The starting design is a 63-residue minibinder with three helices, set against a flavin reductase-like domain-containing protein from Bacillota.

Target sequence: MEKTRVDFSKMYYGFPVFLVSFYDEKGVPNITTISSSYSLMDMVALGFGRKGFAINEIKKVKDFVINIPNRTMMEEIDFCGFASGRNVNKFEALNLTPVKSEVVNAPIINECLVAIECSLTDVIENDEYPHITNILAKIKGRCVAKELLDEEGHLIYESLDPVLYVGDSAKRAYRYTEKRTKNFSKAFLK

Starting binder: MTEKDEKIINKRVSELLAFGRKHKFNKEQIEDMIRNYLNNEADMFKDDDELERAYKRLIKRID

This is the structural model for those sequences.
Amino acid sequence: MEKTRVDFSKMYYGFPVFLVSFYDEKGVPNITTISSSYSLMDMVALGFGRKGFAINEIKKVKDFVINIPNRTMMEEIDFCGFASGRNVNKFEALNLTPVKSEVVNAPIINECLVAIECSLTDVIENDEYPHITNILAKIKGRCVAKELLDEEGHLIYESLDPVLYVGDSAKRAYRYTEKRTKNFSKAFLK
Amino acid sequence: MTEKDEKIINKRVSELLAFGRKHKFNKEQIEDMIRNYLNNEADMFKDDDELERAYKRLIKRID
């Protein structure tokens, strides 16, 4: 396959989009949209713009929830990514329902099918990347809608309908996953 | 900041102004939205001073 060099300052190649909810330092619930993450066991890593309101509040309050939206929540995804600061109550503006978490001091977005309850453990800032803050957090709990579980308590992964962020420095889009499931090897599962 | 990047920013800010009108944002809420956008695109700017100058120019478009 022939390739060409490109001058993109950044590129998004299918990052899952999350709605991160938290109480700010005044106890007011808020939401931000993020697209830079991974997790391993009970650890999650998140990337933020360093000057963002949400990351600077999370550094103070420590606790937050990762809520996984689907394609039916595109207005919420856009709104929570565009609107910023403590001057917009995003739960009220979007008619979303905050639910108190039992394991962290942060709200769950009731309308999302998955909630991952987190507590900040590490802030990683590198002077070479002055516009970026990375964090590590411990996953304290996971809640999933009952409709995402089969009769044996396993995820019905076709029902996880993640939204993917794709693009370059100039153009960005949201993409969806295909509903059909491909066969996979049982050898990896054990 | 390149002339191509400036055109991208100007077009995007027009979309943000329309978004603010749709959701009935006041001036402060629109200013916050523009600053959030520029901070997320900080790699388009030479330094923080250039970003701040762009911000001050762009918020004049609110009214």

The binder's first two helices pack around target Phe79 and Phe82, at the end of a target helix, and reach the loop that follows. Further along, binder Glu41, Asp43 and Asp48 pair with a basic patch formed by target Lys10, Lys51 and Arg172. All structures and binding outcomes here are computed predictions, not measurements. Each design modifies the best one so far, called the baseline.

## Design 1: F25L/M33V/N40Q/E41Q

Binder Phe25 rests on target Phe79, Ala83 and Val88, and Met33 on target Phe82. Binder Asn40 grazes target Lys10, while Glu41 forms salt bridges to target Lys10 and Arg172. The variant is predicted to bind less tightly than the baseline. It yields no reliable model of the complex, so contacts cannot explain the loss.

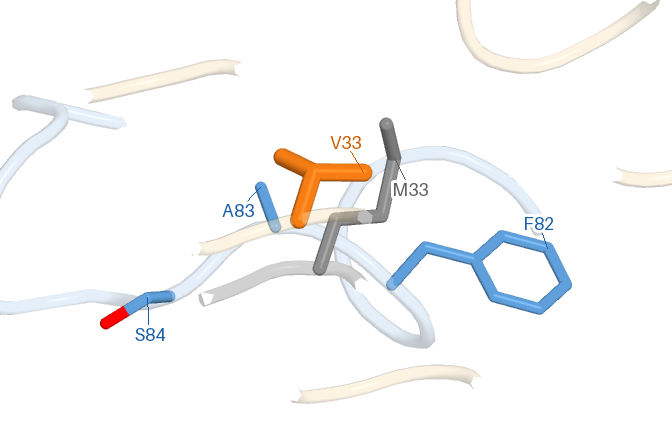
M33V beside target Phe82, Ala83 and Ser84, with the old side chain gray, the new one orange and target residues blue. Dashes in these pictures mark polar contacts in a single prediction; the discussion ignores those that don't recur across predictions.

## Design 2: M33F/N36L

Binder Met33 touches target Phe82, and Asn36 hydrogen-bonds to the target backbone at Gly81 and Phe82. The prediction for this pair is worse binding. Again the binder's placement is uncertain. Leucine cannot make those hydrogen bonds, and phenylalanine may crowd the site, but neither effect is isolated.

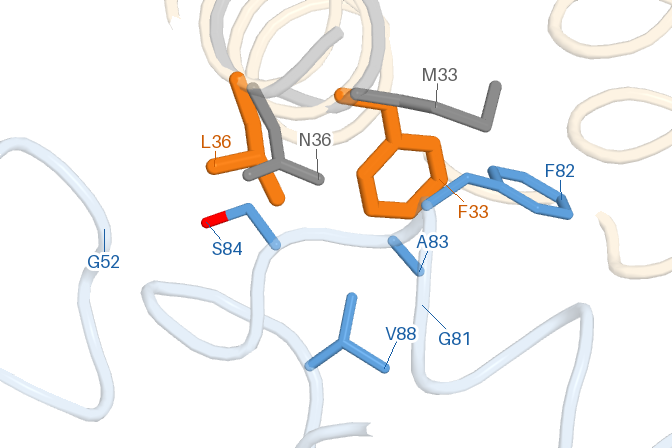
M33F/N36L near target Gly81, Phe82 and Ala83.

## Design 3: F25L/M33G/N36K/D43P

Binder Phe25, Met33 and Asn36 surround the end of the target helix, while Asp43 bonds to target Ser9 and Lys10. Predicted affinity is roughly maintained, and the baseline stands.

Binder Leu25 meets target Phe79 and Phe82, and Lys36 bonds to the target backbone at Cys80, Gly81 and Ala83. Binder Gly33 makes little contact, and Pro43 none that persists. Gains at one site may offset losses at another.

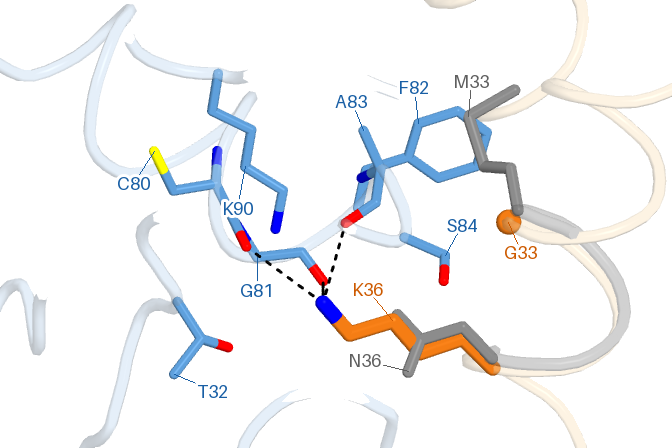
N36K and M33G with target residues Cys80 to Ser84 and Lys90.

## Design 4: L16G/Y37T

Binder Leu16 lies against target Phe82, whereas Tyr37 has no lasting target contact. Interaction is predicted to be favoured, and this design becomes the baseline.

Both new residues only brush target Phe82. Binder Phe19 gains contact with target Asp78, and Phe25 loses target Val88. These shifts do not clearly explain the gain, and neither change can be credited alone.

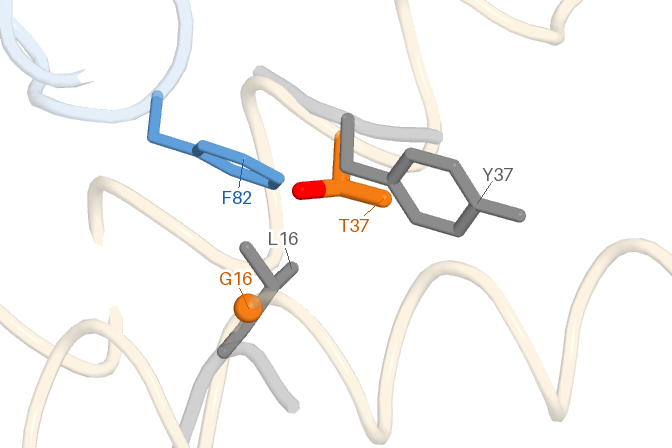
L16G/Y37T around target Phe82.

## Design 5: N36K

Binder Asn36 hydrogen-bonds to the backbone of target Gly81 and Phe82. With lysine there, the binder is expected to bind more readily, and the change is carried forward.

Binder Lys36 bonds to the backbone of target Cys80, Gly81 and Ala83. The last turn of a helix exposes carbonyl oxygens that suit a positively charged donor. Lysine probably caps this turn, with enough benefit to outweigh repulsion from nearby target Lys90.

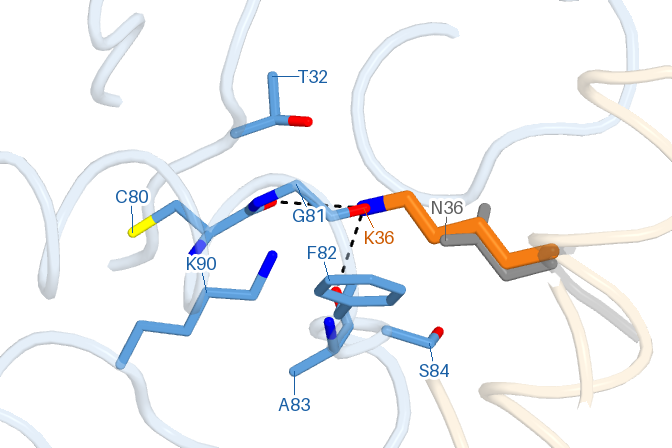
N36K with target Cys80, Gly81, Phe82, Ala83 and Lys90.

## Design 6: D32L/K36G

Binder Asp32 touches target Arg86 and hydrogen-bonds to target Asn87, while Lys36 caps the helix. The modelled complex binds far less tightly than the baseline.

Binder Leu32 lies along the target loop without that hydrogen bond, Gly36 makes no stable contact, and Gln29 loses its hold on target Asn87. Removing neighbouring polar anchors together probably accounts for the large drop.

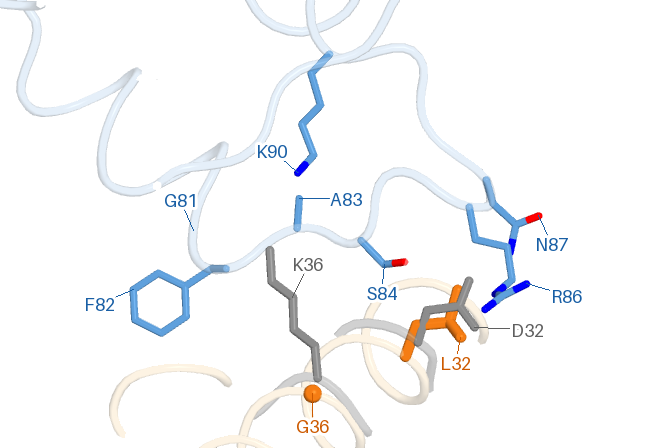
K36G and D32L near target Gly81, Ala83, Arg86 and Asn87.

## Design 7: A42L/D43Q

Binder Ala42 sits against target His131. Its neighbour Asp43 forms a hydrogen bond to target Ser9 and a salt bridge to target Lys10. The computed outcome is worse binding.

Binder Leu42 adds contact with target Lys51, but Gln43 merely rests against target Lys10. The added packing apparently fails to replace the lost polar bonds, though leucine could itself be unfavourable.

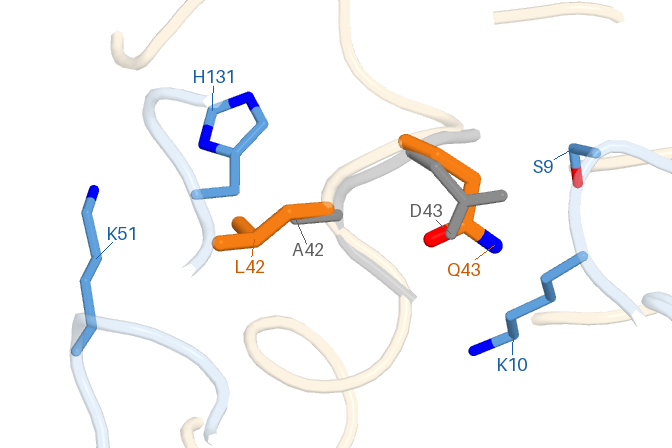
D43Q and A42L with target Ser9, Lys10, Lys51 and His131.

## Design 8: M44L

Binder Met44 lies against target Ser169. Predicted affinity stays about level with the baseline, and the change is not kept. Binder Leu44 only skims target Ser9, suggesting that the methionine contact contributes little.

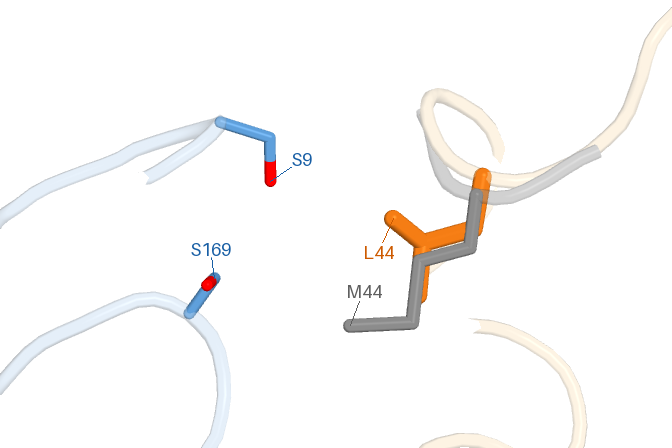
M44L beside target Ser9 and Ser169.

## Design 9: R12W/G16M/F25M/K36N

Binder Arg12 sits near the like-charged target Arg172, and Gly16 grazes target Phe82. Binder Phe25 covers target Phe79, Ala83 and Val88, and Lys36 supplies the cap. Interaction is predicted to be disfavoured.

Binder Trp12, Met16 and Met25 make faint contact at most, and Asn36 resumes its original backbone bonds. Reversing N36K probably explains some of the loss, and poorer packing at position 25 may add to it.

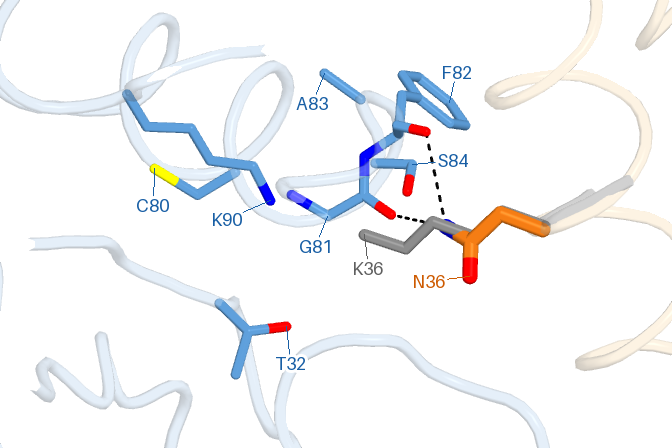
K36N with target residues Cys80 to Ser84 and Lys90.

## Design 10: F19L/F25L/M33G/D49E

Binder Phe19, Phe25 and Met33 cluster around target Phe79 and Phe82, while Asp49 has no consistent target partner. The binder is now predicted to bind more readily, and all four changes enter the baseline.

Binder Leu19 fits against target Glu75, Asp78 and Phe79, and Leu25 against target Phe79 and Val88. Binder Gly33 scarcely reaches the target, and Glu49 remains unengaged. Elsewhere, binder Lys22 and His23 engage target Glu75, and Asp32 gains a salt bridge to target Arg86. Smaller side chains may let these polar partners approach each other, though no single change can take the credit.

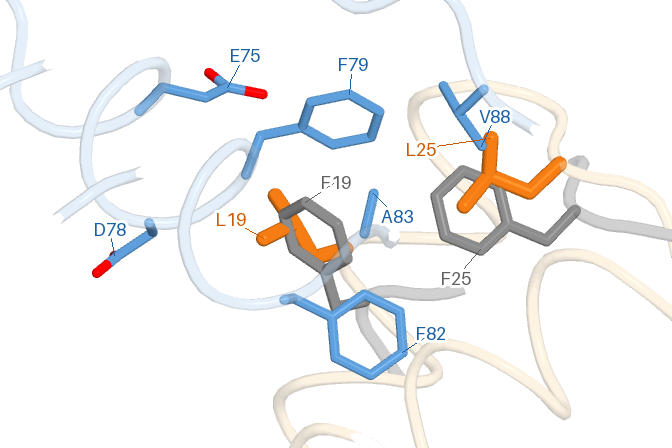
F19L and F25L with target Glu75, Asp78, Phe79, Phe82 and Val88.

## Design 11: K36Q/M44Y

Binder Lys36 caps the target helix, and Met44 now only brushes target Ser169. This variant is predicted to bind less tightly than the baseline.

Binder Gln36 still bonds to the target backbone, at Gly81, Phe82 and Ala83, and Tyr44 adds a bond to the backbone of target Ser169. A loss despite these bonds suggests that lysine's charge matters, although tyrosine may share the blame.

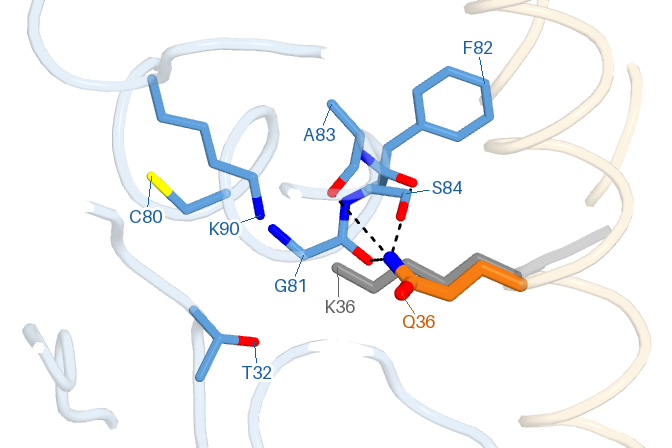
K36Q beside target Cys80, Gly81, Phe82 and Ala83.

## Design 12: H23W/L25M/G33D/N39D

Binder His23 hydrogen-bonds to target Glu75, and Leu25 contacts target Phe79 and Val88. Binder Gly33 and Asn39 lightly touch target Phe82 and Lys51, respectively. The prediction is far worse binding.

Binder Trp23 reaches target Leu94 but loses the hydrogen bond, and Met25 loses target Val88. Binder Asp33 bonds to the backbone of target Ser84, Asp39 meets target Lys51, and the salt bridge to target Arg86 disappears. Extra bulk and a carboxylate near the helix end may disturb the fit.

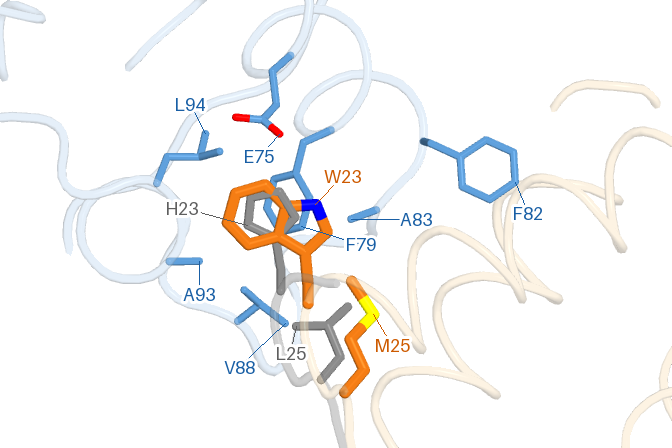
H23W and L25M near target Glu75, Phe79, Val88 and Leu94.

## Design 13: I30L/E41Y

Binder Ile30 grazes target Phe82, and Glu41 pairs with target Lys10 and Arg172. Computed affinity is approximately maintained, so the baseline stays.

Binder Leu30 remains a marginal contact, and Tyr41 only skims target Ser169 and Arg172. The lost salt bridges therefore seem dispensable in this setting.

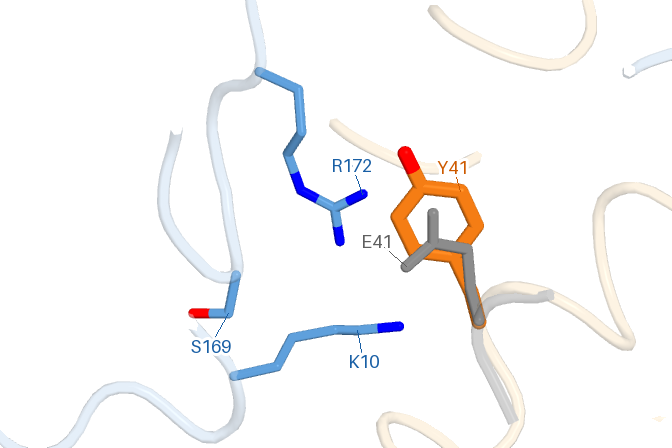
E41Y with target Lys10, Ser169 and Arg172.

## Design 14: R12M/L25M/K36Y/D43F

Binder Arg12 bonds to the backbone of target Ala170, and Leu25 rests on target Phe79 and Val88. Binder Lys36 forms the cap, and Asp43 holds target Ser9 and Lys10. Interaction is predicted to be strongly disfavoured.

All four replacements pack against the target, including Tyr36 against target Gly52, Gly81 and Phe82, but none retains a hydrogen bond or salt bridge. Packing appears to be a poor substitute for these polar interactions taken together.

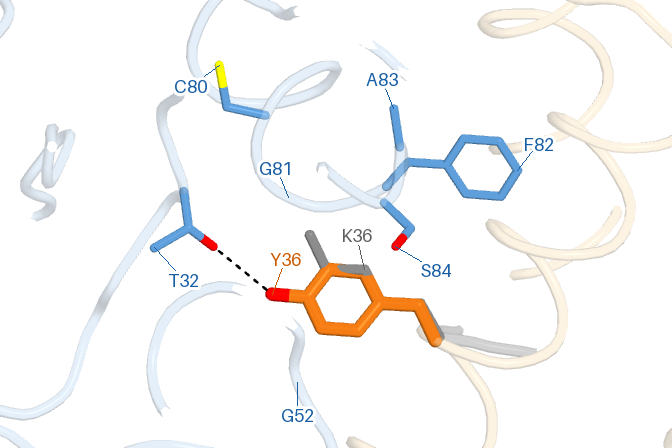
K36Y beside target Gly52, Cys80, Gly81 and Phe82.

## Design 15: G16Y/L19F/K36H/E41L

Binder Gly16 lies near target Phe82, and Leu19 contacts target Glu75, Asp78 and Phe79. Binder Lys36 caps the helix, while Glu41 pairs with the basic patch. The altered binder is expected to bind much less readily.

Binder Tyr16 and Phe19 both meet target Phe82, and Leu41 disengages. Of the capping bonds, binder His36 keeps only the one to target Gly81. A weakened cap and renewed aromatic crowding are plausible causes.

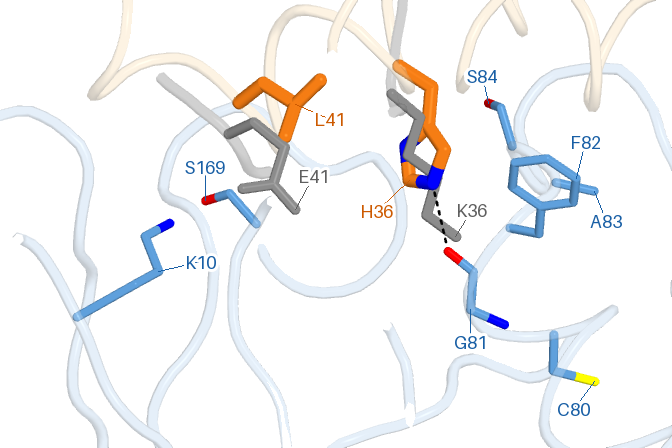
K36H and E41L with target Lys10, Gly81, Ser84 and Ser169.

## What the target wants

The best binder is design 10, which carries L16G/F19L/F25L/M33G/N36K/Y37T/D49E and is predicted to bind far better than the starting design.

Final binder: MTEKDEKIINKRVSEGLALGRKHKLNKEQIEDGIRKTLNNEADMFKDDEELERAYKRLIKRID

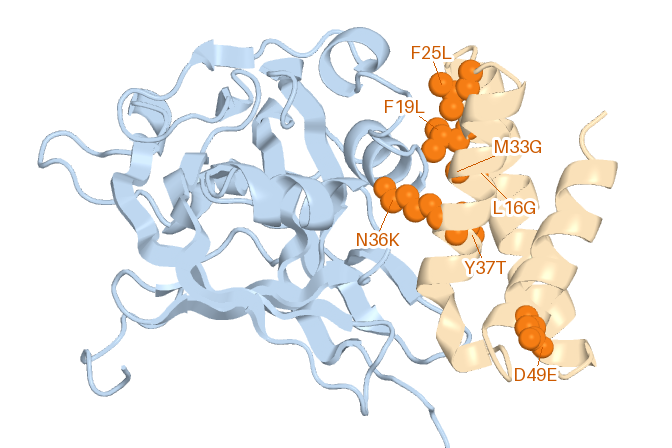
The final complex, with the target pale blue, the binder pale orange and side chains that differ from the start as orange spheres.

The predictions most clearly favour lysine at binder position 36, where it caps the target helix at Cys80, Gly81 and Ala83. It is the only change that improves predicted binding when tested alone, and every design that replaces it fares worse, though always alongside other changes.

Around target Phe79 and Phe82, the predictions favour modest bulk: leucines at binder positions 19 and 25, glycines at 16 and 33, and threonine at 37, each supported only in combination. They also favour keeping the flanking polar pairs, with binder His23 facing target Glu75, binder Asp32 facing target Arg86 and Asn87, and binder Asp43 facing target Ser9 and Lys10.

Binder positions 30, 41 and 44 appear more tolerant. What the predictions chiefly discourage is trading the cap or its flanking polar anchors for hydrophobic bulk, even when the new side chain finds something to pack against.